Engineer: What is the target, and where does the binder sit?

Analyst: It is an aprataxin C2HE/C2H2/C2HC zinc finger domain-containing protein from Saccharomycetaceae, possibly just one domain. The site combines aromatic and other nonpolar side chains with several positive charges.

Engineer: The target sequence is: MSWKFALEPYIKNPGGFESDEVIFYDDKVVIIRDKFAKSVCHLLVLIRDPQLTRQHPTTALTLKVQNDLDQYIDRAQDYAYKDFTSRYKPLKLDPFFGSDDEFNDKYSFIDSFIQVGVHSVPSMANLHIHVMTKDLNSDRLKNKKHYNSFTTDFFVNWDKLPLDQVPDPKATEEQYLKNHDLICQYCSQNFSNKFAKLRQHLTQEFDQHFRAV

The starting 72-residue minibinder is: GAYDIDEVLEQLYDYVKNGQNEKALELIDEVIDDPDAADEIKEELIKIKKVLAENPEATEEVIKEAQIEWAV

Co-folded model of the target and the binder:
């Protein structure tokens, strides 16, 4: 079985996994922690429906499908909020929060610091929706393509779906993953192609912005 | 093009599954050194070559997990 189908076992038998891997499932959806999480809390919402799981997310997530998924997205956002805020408190608020009240209010936190969406050109075959904190503070963030996939328009936000058509894979990857400079989302510094420098900088920014509880 | 990445990976996994990691490396080098191979295919194989160099007894599972980790 190709590595591109690594999410299939979760869809087929979610009950066969530990609770720290599969955080929720029913007959329609599985919510998992990403095994290679790219931020402090990085969840995947998986659709179990065989008619949808192999479809391209940017067009398969019609407004009707999105309405059917809203309760599961809400559950994942609530989990990510609780997971992050049980571990960290803010030291520095900008650019994500205007005040301590925004950090402490669940809906303000979700709006500012949790992103929900899909990749324009997914690597895994099974349809998966990312629900993740925006810190990008993870040892699993390994390269420029990882960073750009979550910080550019390669990441299609939930409120922009569906698209009129599936994006062209080569053109989209070249524009957003390869040819887009690495821009720090905290301070807007341009790191060009120097991922190792960006990675070190992201750790420094995280430690300046958040304190472990 | 001259190579289908899925066919190359299938043969590579088969060598590794059978404990023939030296043949897997030979296949990788053949494709990397062929000017007719697409750059994208070469980039993927270079990454796998590094895994095999760092883990001479790497299993099929180890290689697939590395591919998943590097993927977008």
């Amino acid at each position: 079985m190709s590595w591109k189908f690594a999410l299939e076992p979760y869809i087929k038998n979610p009950g066969g996994f530990e609770s720290d891997e599969v955080i929720f499932y029913d007959d329609k959806v599985v919510i998992i922690r990403d095994k290679f999480a790219k931020s402090v809390c990085h969840l995947l919402v998986l659709i179990r429906d065989p008619q949808l799981t192999r479809q391209h997310p940017t067009t398969a997530l019609t407004l009707k499908v999105q309405n059917d998924l809203d309760q599961y997205i809400d559950r994942a956002q609530d989990y990510a909020y609780k997971d992050f805020t049980s571990r960290y408190k803010p030291l520095k608020l900008d650019p994500f929060f205007g005040s301590d009240d925004e950090f402490n209010d669940k809906y303000s936190f979700i709006d500012s610091f949790i992103q929900v969406g899909v990749h324009s050109v997914p690597s895994m075959a099974n349809l998966h929706i990312h629900v993740m904190t925006k810190d990008l503070n993870s040892d699993r963030l390994k390269n420029k393509k990882h960073y750009n996939s979550f910080t550019t328009d390669f990441f299609v936000n939930w409120d922009k779906l569906p698209l009129d058509q599936v994006p062209d894979p080569k053109a989209t990857e070249e524009q957003y993953l390869k040819n887009h400079d690495l821009i720090c989302q905290y301070c807007s510094q341009n790191f060009s192609n120097k991922f190792a420098k960006l990675r070190q900088h992201l750790t420094q920014e995280f430690d300046q912005h958040f304190r472990a509880v | 093009g001259a190579y289908d990445i899925d066919e190359v990976l299938e043969q590579l996994y088969d060598y590794v599954k059978n404990g023939q990691n030296e043949k897997a490396l030979e296949l990788i080098d053949e494709v990397i050194d062929d000017p007719d191979a697409a750059d994208e295919i070469k980039e993927e194989l270079i990454k796998i070559k590094k895994v095999l160099a760092e883990n001479p007894e790497a299993t099929e599972e180890v290689i697939k997990e590395a591919q998943i980790e590097w993927a977008v």

Analyst: All structures and binding changes here are computed predictions, not laboratory measurements. The binder docks through its fourth helix and tail. Each design is made from, and compared with, the best so far, called the parent sequence.

Engineer: What does I68W+V72L do to the binder?

Analyst: Ile68 in helix 4 rests against target Trp3, Ala6, Phe36 and Met124. Terminal Val72 meets target His119, Lys145, Phe154 and Leu177, with a backbone hydrogen bond to Ser123. Predicted binding is weaker. No reliable pose emerges; the larger side chains may crowd these spaces.

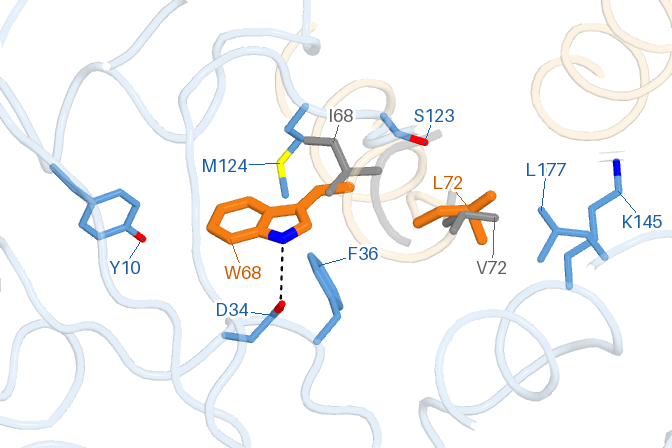
I68W+V72L near target Phe36, Met124 and Leu177, with old side chains gray, new ones orange and target residues blue. Here and below, any dashes link polar atoms that lie close in one sampled model; the text follows the consensus of the predictions, so the two can differ.

Engineer: And L9M+K50S+K64A+E69D?

Analyst: Leu9 grazes target Trp3, and Lys50 has no lasting contact. Lys64 engages target Met1 and Trp3, while Glu69 touches target Phe36, pairs with Arg140 and has a backbone hydrogen bond to His146. This is a far poorer predicted binder, with no dependable placement. Shortening residues 64 and 69 may put their partners out of reach.

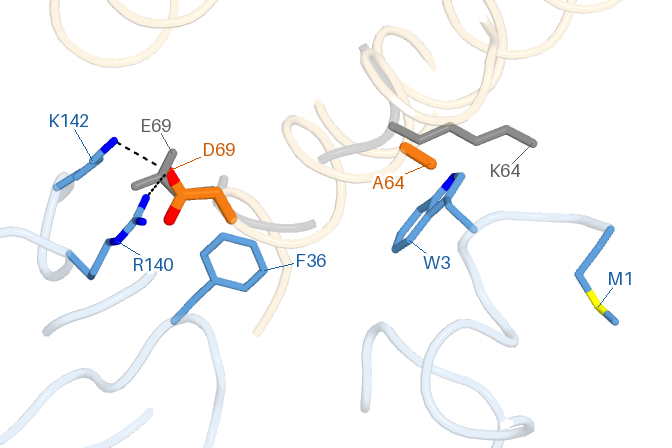
K64A+E69D with target Met1, Trp3, Phe36 and Arg140.

Engineer: What about D6M+D29N+A38P+I68V?

Analyst: Of these, only Ile68 steadily touches the target, at its nonpolar patch. Predicted binding is far stronger, and this becomes the parent sequence. Val68 keeps the same partners, Met6 in helix 1 reaches target Trp3, and binder Trp70 gains target Lys142. Extra nonpolar packing plausibly helps, though no substitution is isolated.

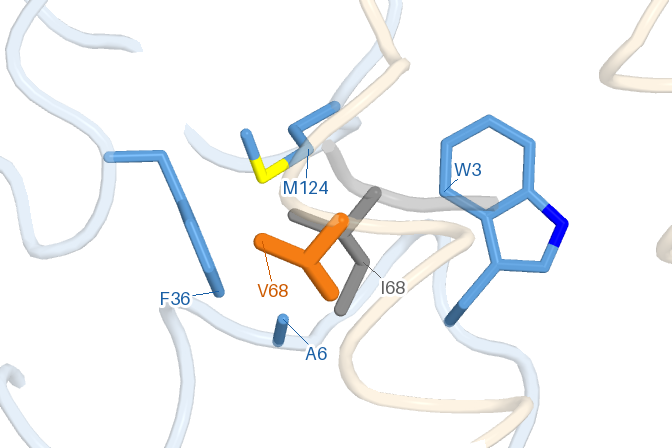
I68V with target Trp3, Ala6, Phe36 and Met124.

Engineer: How does I28L+E61A fare?

Analyst: Neither Ile28 in helix 2 nor Glu61 in helix 4 consistently contacts the target. The design is a better predicted binder, so both substitutions carry forward. The new residues also stay off the interface, leaving the gain unexplained by contacts.

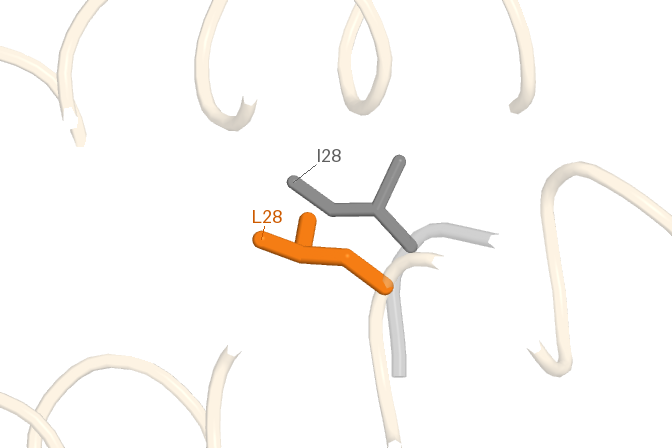
I28L, with no target residue near enough to draw.

Engineer: And I5M+E65I+A71G+V72I?

Analyst: Ile5 brushes target Asn143, and Glu65 forms a salt bridge with target Lys35. In the tail, Ala71 meets target Trp3 and His146, and Val72 meets target Ser123, Lys145, Phe154 and Leu177. Predicted binding is much weaker, and the pose is uncertain. Losing the charge pair and loosening the tail with glycine could both contribute.

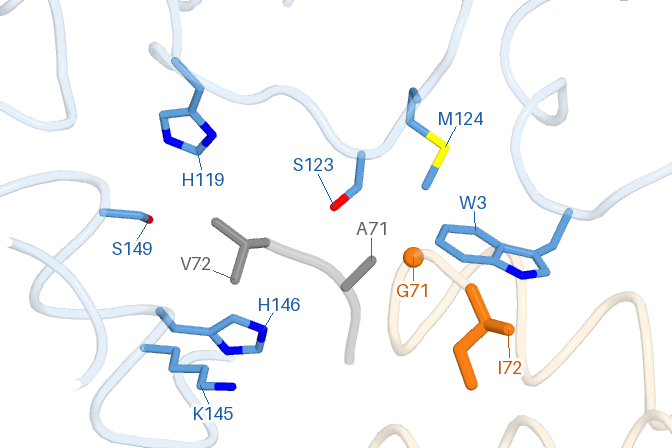
A71G+V72I laid onto the parent pose, with target Trp3, Ser123 and His146.

Engineer: What happens with K64R+E65D+E69V+V72A?

Analyst: All four are interface positions, with Glu69 now pairing with both target Arg140 and Lys142. The result is a far poorer predicted binder. Arg64 still reaches target Trp3 and Asp65 target Lys35, but Val69 cannot form salt bridges, Ala72 makes only glancing contacts, and Val68 leaves target Trp3 and Ala6. Lost charge pairing and packing probably both matter.

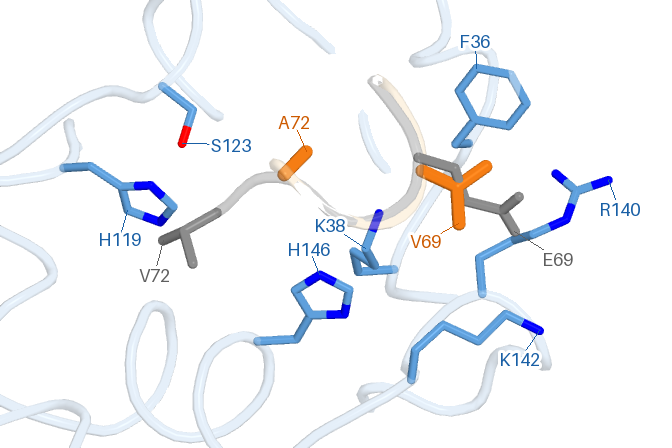
E69V+V72A with target His119, Arg140, Lys142 and His146.

Engineer: And E10D+E40V?

Analyst: Glu10 in helix 1 and Glu40 in helix 3 lack regular target partners. Predicted binding is about the same, so the parent sequence stays. Asp10 skims target Trp3 and Val40 target Lys142, perhaps too lightly to matter, while binder Lys64 loses its packing against target Trp3.

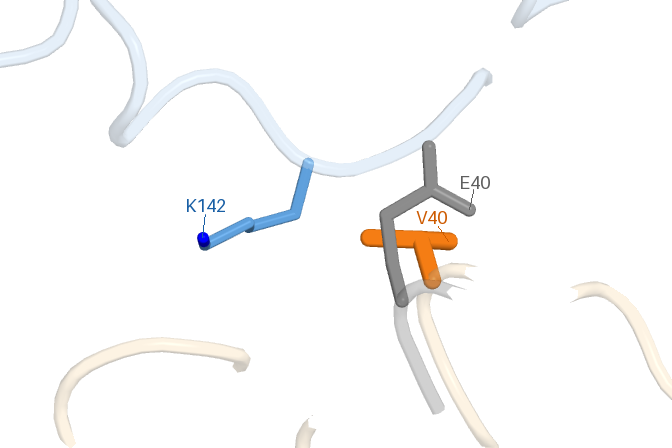
E40V beside target Lys142.

Engineer: What of I5L+E65L+E69I+V72L?

Analyst: Ile5 is peripheral, the glutamates pair with target Lys35, Arg140 and Lys142, and Val72 seats the tail. Predicted binding is far weaker. There is no trustworthy pose, possibly because nonpolar replacements leave those positive charges without partners.

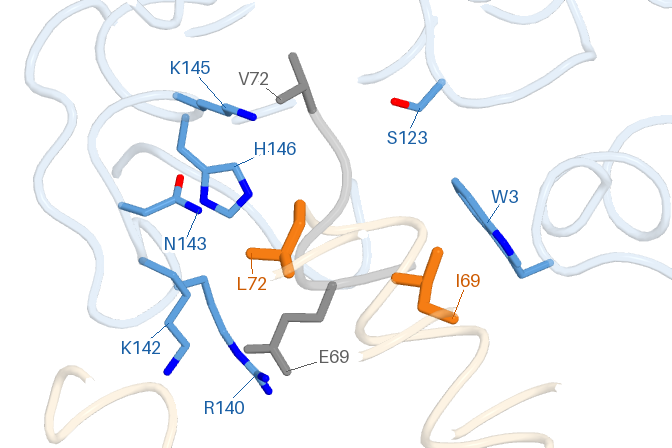
E69I+V72L laid onto the parent pose, with target Arg140, Lys142 and Lys145.

Engineer: How about D4E+M6V+E65Y+V72I?

Analyst: Asp4 grazes target Lys145, which binder Val72 also contacts; Met6 lies against target Trp3, and Glu65 pairs with target Lys35. This design is a much poorer predicted binder. Val6 and Ile72 keep their contacts, and Glu4 gains a salt bridge to target Lys145. However, Tyr65 trades its bridge for packing against target Phe36, and Val68 loses target Trp3. Those losses may outweigh the gains.

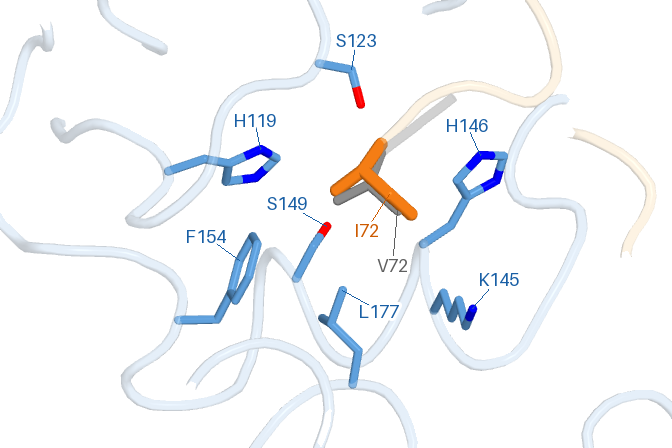
V72I with target Ser123, Lys145, Phe154 and Leu177.

Engineer: And D4S+I5R+E65L+Q67V?

Analyst: Asp4 and Ile5 lightly touch target Lys145 and Asn143, Glu65 pairs with target Lys35, and Gln67 leans on target Trp3. Predicted binding is much weaker, with no settled pose. Removing two acids and adding arginine probably suits this positive surface badly.

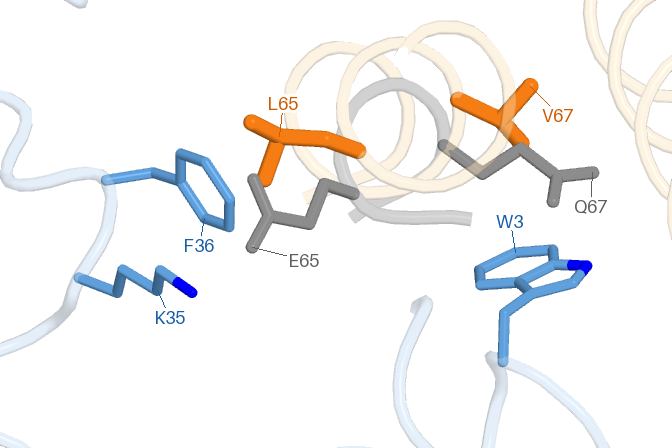
E65L+Q67V with target Trp3, Lys35 and Phe36.

Engineer: What does M6D+V62F+V68L+E69D give?

Analyst: Met6 and Val68 share target Trp3, Val62 has no steady partner, and Glu69 bridges target Arg140 and Lys142. It gives a poorer predicted binder. Asp6 exchanges target Trp3 for a salt bridge to Lys145, and Leu68 misses target Met124. Asp69 keeps both bridges but loses the backbone hydrogen bond to target His146, suggesting that charge pairing alone is insufficient.

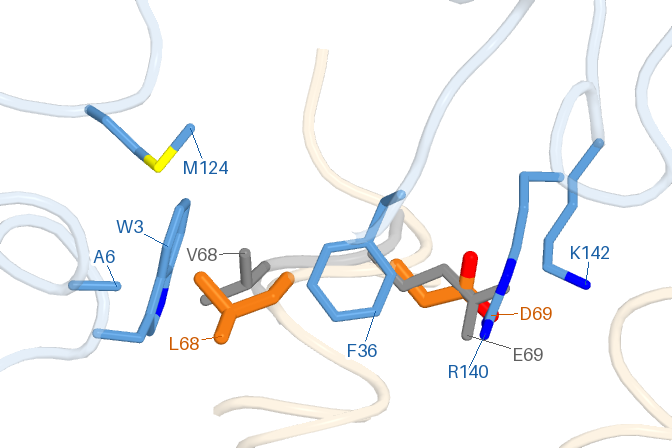
V68L+E69D with target Phe36, Met124, Arg140 and Lys142.

Engineer: And Q67I+E69I?

Analyst: Gln67 contacts target Trp3, while Glu69 engages target Phe36, Arg140, Lys142 and His146. Predicted binding is far weaker. Ile67 retains its contact, but Ile69 loses the salt bridges and hydrogen bond. Binder Tyr13 gains a hydrogen bond to target Ser2, yet binder Met6, Lys64 and Glu65 each lose an interaction. Glu69 may help position the whole helix.

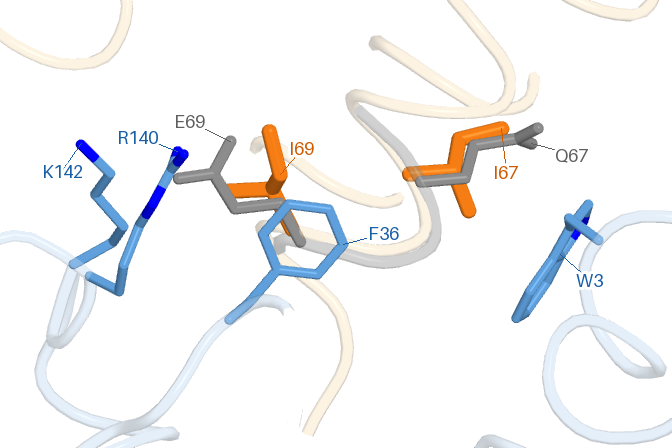
Q67I+E69I with target Trp3, Phe36, Arg140 and Lys142.

Engineer: What about I5S+M6E+V68I+E69D?

Analyst: Ile5 skims target Asn143, Met6 and Val68 cover the nonpolar patch, and Glu69 holds target Arg140 and Lys142. The design is a far poorer predicted binder and cannot be placed reliably. A charge near target Trp3 and a shorter acid at binder position 69 are plausible causes.

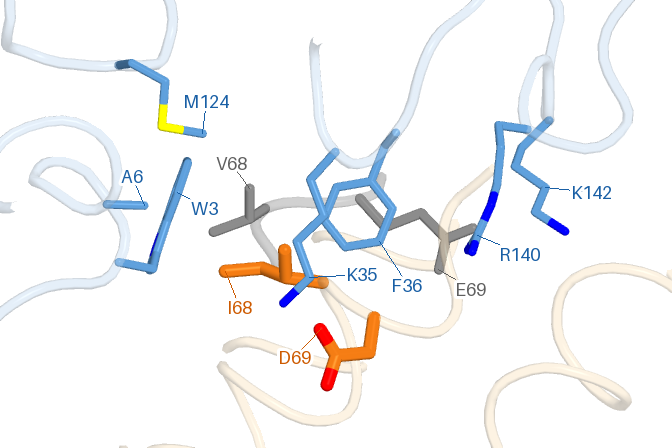
V68I+E69D laid onto the parent pose, with target Trp3, Phe36 and Arg140.

Engineer: How does K17F+P38A+A53G+K64M compare?

Analyst: Only Lys64 has stable contacts, lying against target Trp3 and hydrogen bonding to the backbone of target Met1. Predicted binding is essentially unchanged, and the parent sequence is kept. Met64 merely brushes target Ser2 and Trp3, so that hydrogen bond seems dispensable.

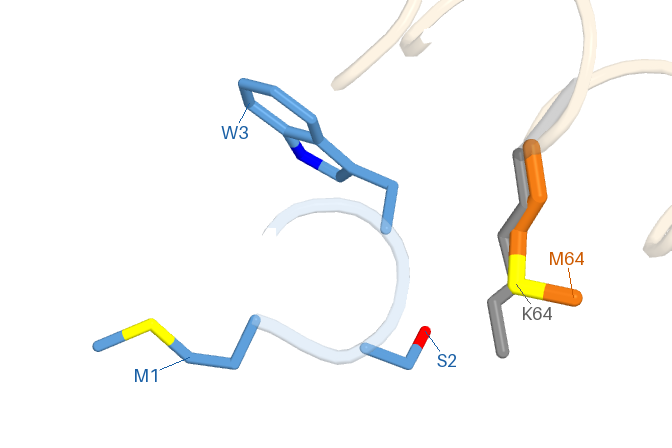
K64M with target Met1, Ser2 and Trp3.

Engineer: And E40V+I41E+V51T+K64M?

Analyst: The three helix 3 residues lack persistent contacts, while Lys64 meets target Met1 and Trp3. This is a better predicted binder and becomes the parent sequence. Met64 settles against target Ser2 and Trp3, and target Lys142 gains packing from binder Glu69 and a light touch from binder Val40. K64M and E40V each appear earlier in designs with no gain, so the benefit may depend on the combination or on the other substitutions.

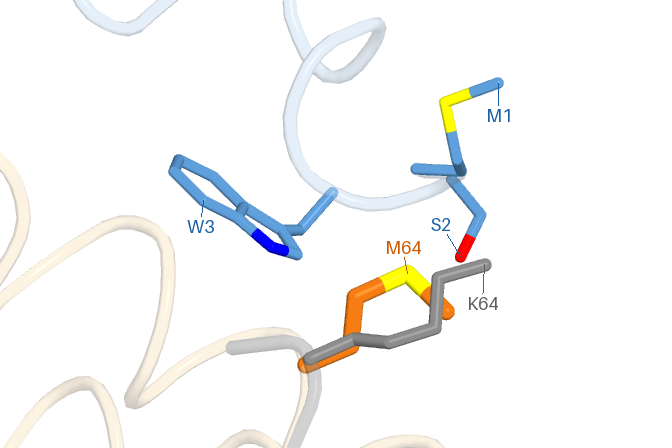
K64M beside target Met1, Ser2 and Trp3.

Engineer: What happens with M6L+Y13L?

Analyst: In helix 1, Met6 rests on target Trp3 and Tyr13 grazes target Ser2. Predicted binding is weaker. Neither leucine maintains a contact; methionine's longer, flexible chain may reach the ring more easily than leucine does.

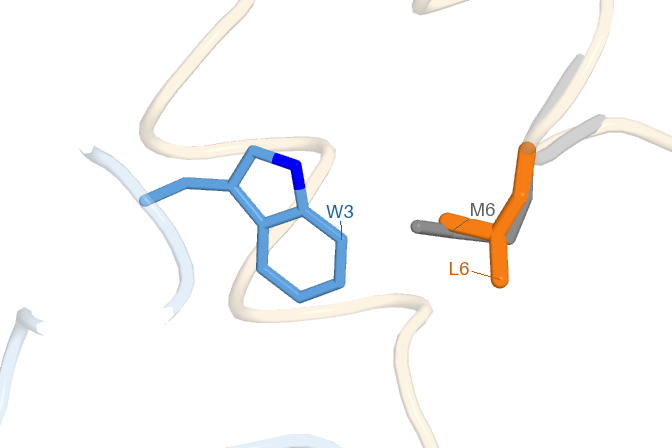
M6L beside target Trp3.

Engineer: And M64R+E65H+Q67S+E69D?

Analyst: Met64 and Gln67 touch target Trp3, and the glutamates supply the salt bridges. It is a poorer predicted binder. Arg64 and Ser67 preserve their contacts, and binder Asp4 and Glu10 gain target Lys145 and Met1, respectively. But His65 loses target Lys35, and Asp69 again keeps its bridges without the hydrogen bond to target His146. Those losses may explain the decline.

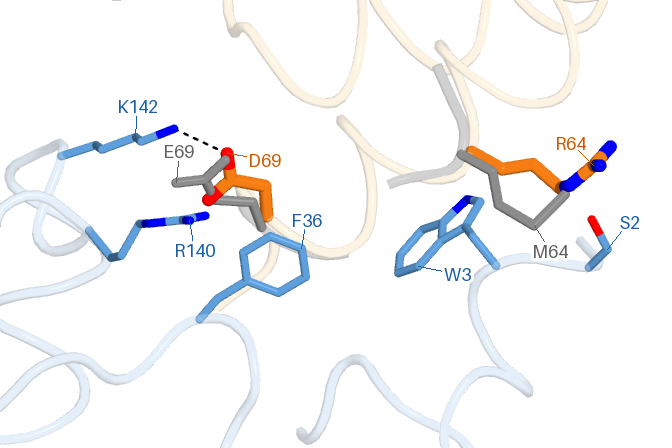
M64R+E69D with target Ser2, Trp3, Arg140 and Lys142.

Engineer: Which design is best overall?

Analyst: The one carrying D6M+I28L+D29N+A38P+E40V+I41E+V51T+E61A+K64M+I68V, a far better predicted binder than the start, with a confidently modelled interface.

Its sequence is: GAYDIMEVLEQLYDYVKNGQNEKALELLNEVIDDPDAPDVEKEELIKIKKTLAENPEATEAVIMEAQVEWAV

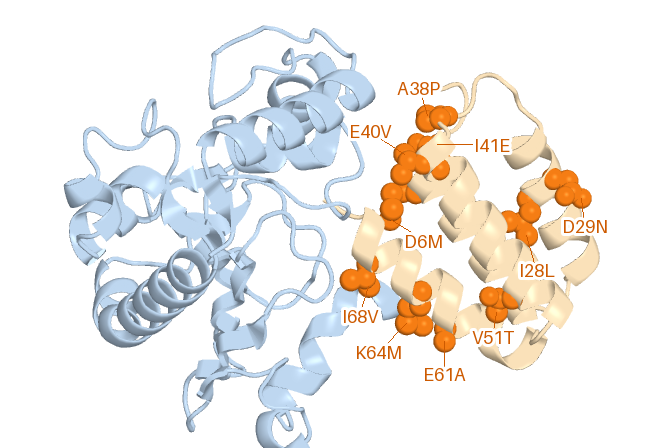
The final complex, with the target pale blue, the binder pale orange and side chains that differ from the start as orange spheres.

Engineer: What does this target want from a binder?

Analyst: The predictions favor nonpolar packing around target Trp3, supplied by binder Met6, Met64 and Ala71 alongside Gln67. A compact Val68 extends that packing to target Ala6, Phe36 and Met124. They also favor glutamate at binder position 65, facing target Lys35, and at 69, facing target Arg140 and Lys142. Binder residues 69 to 71 make backbone hydrogen bonds to target His146, while Val72 bonds to target Ser123 and nestles against Lys145, Phe154 and Leu177.

The predictions argue against removing or shortening those glutamates, placing an acid at position 6, enlarging residue 68 or resizing Val72. Because every design combines substitutions, these preferences remain inferences from recurring patterns.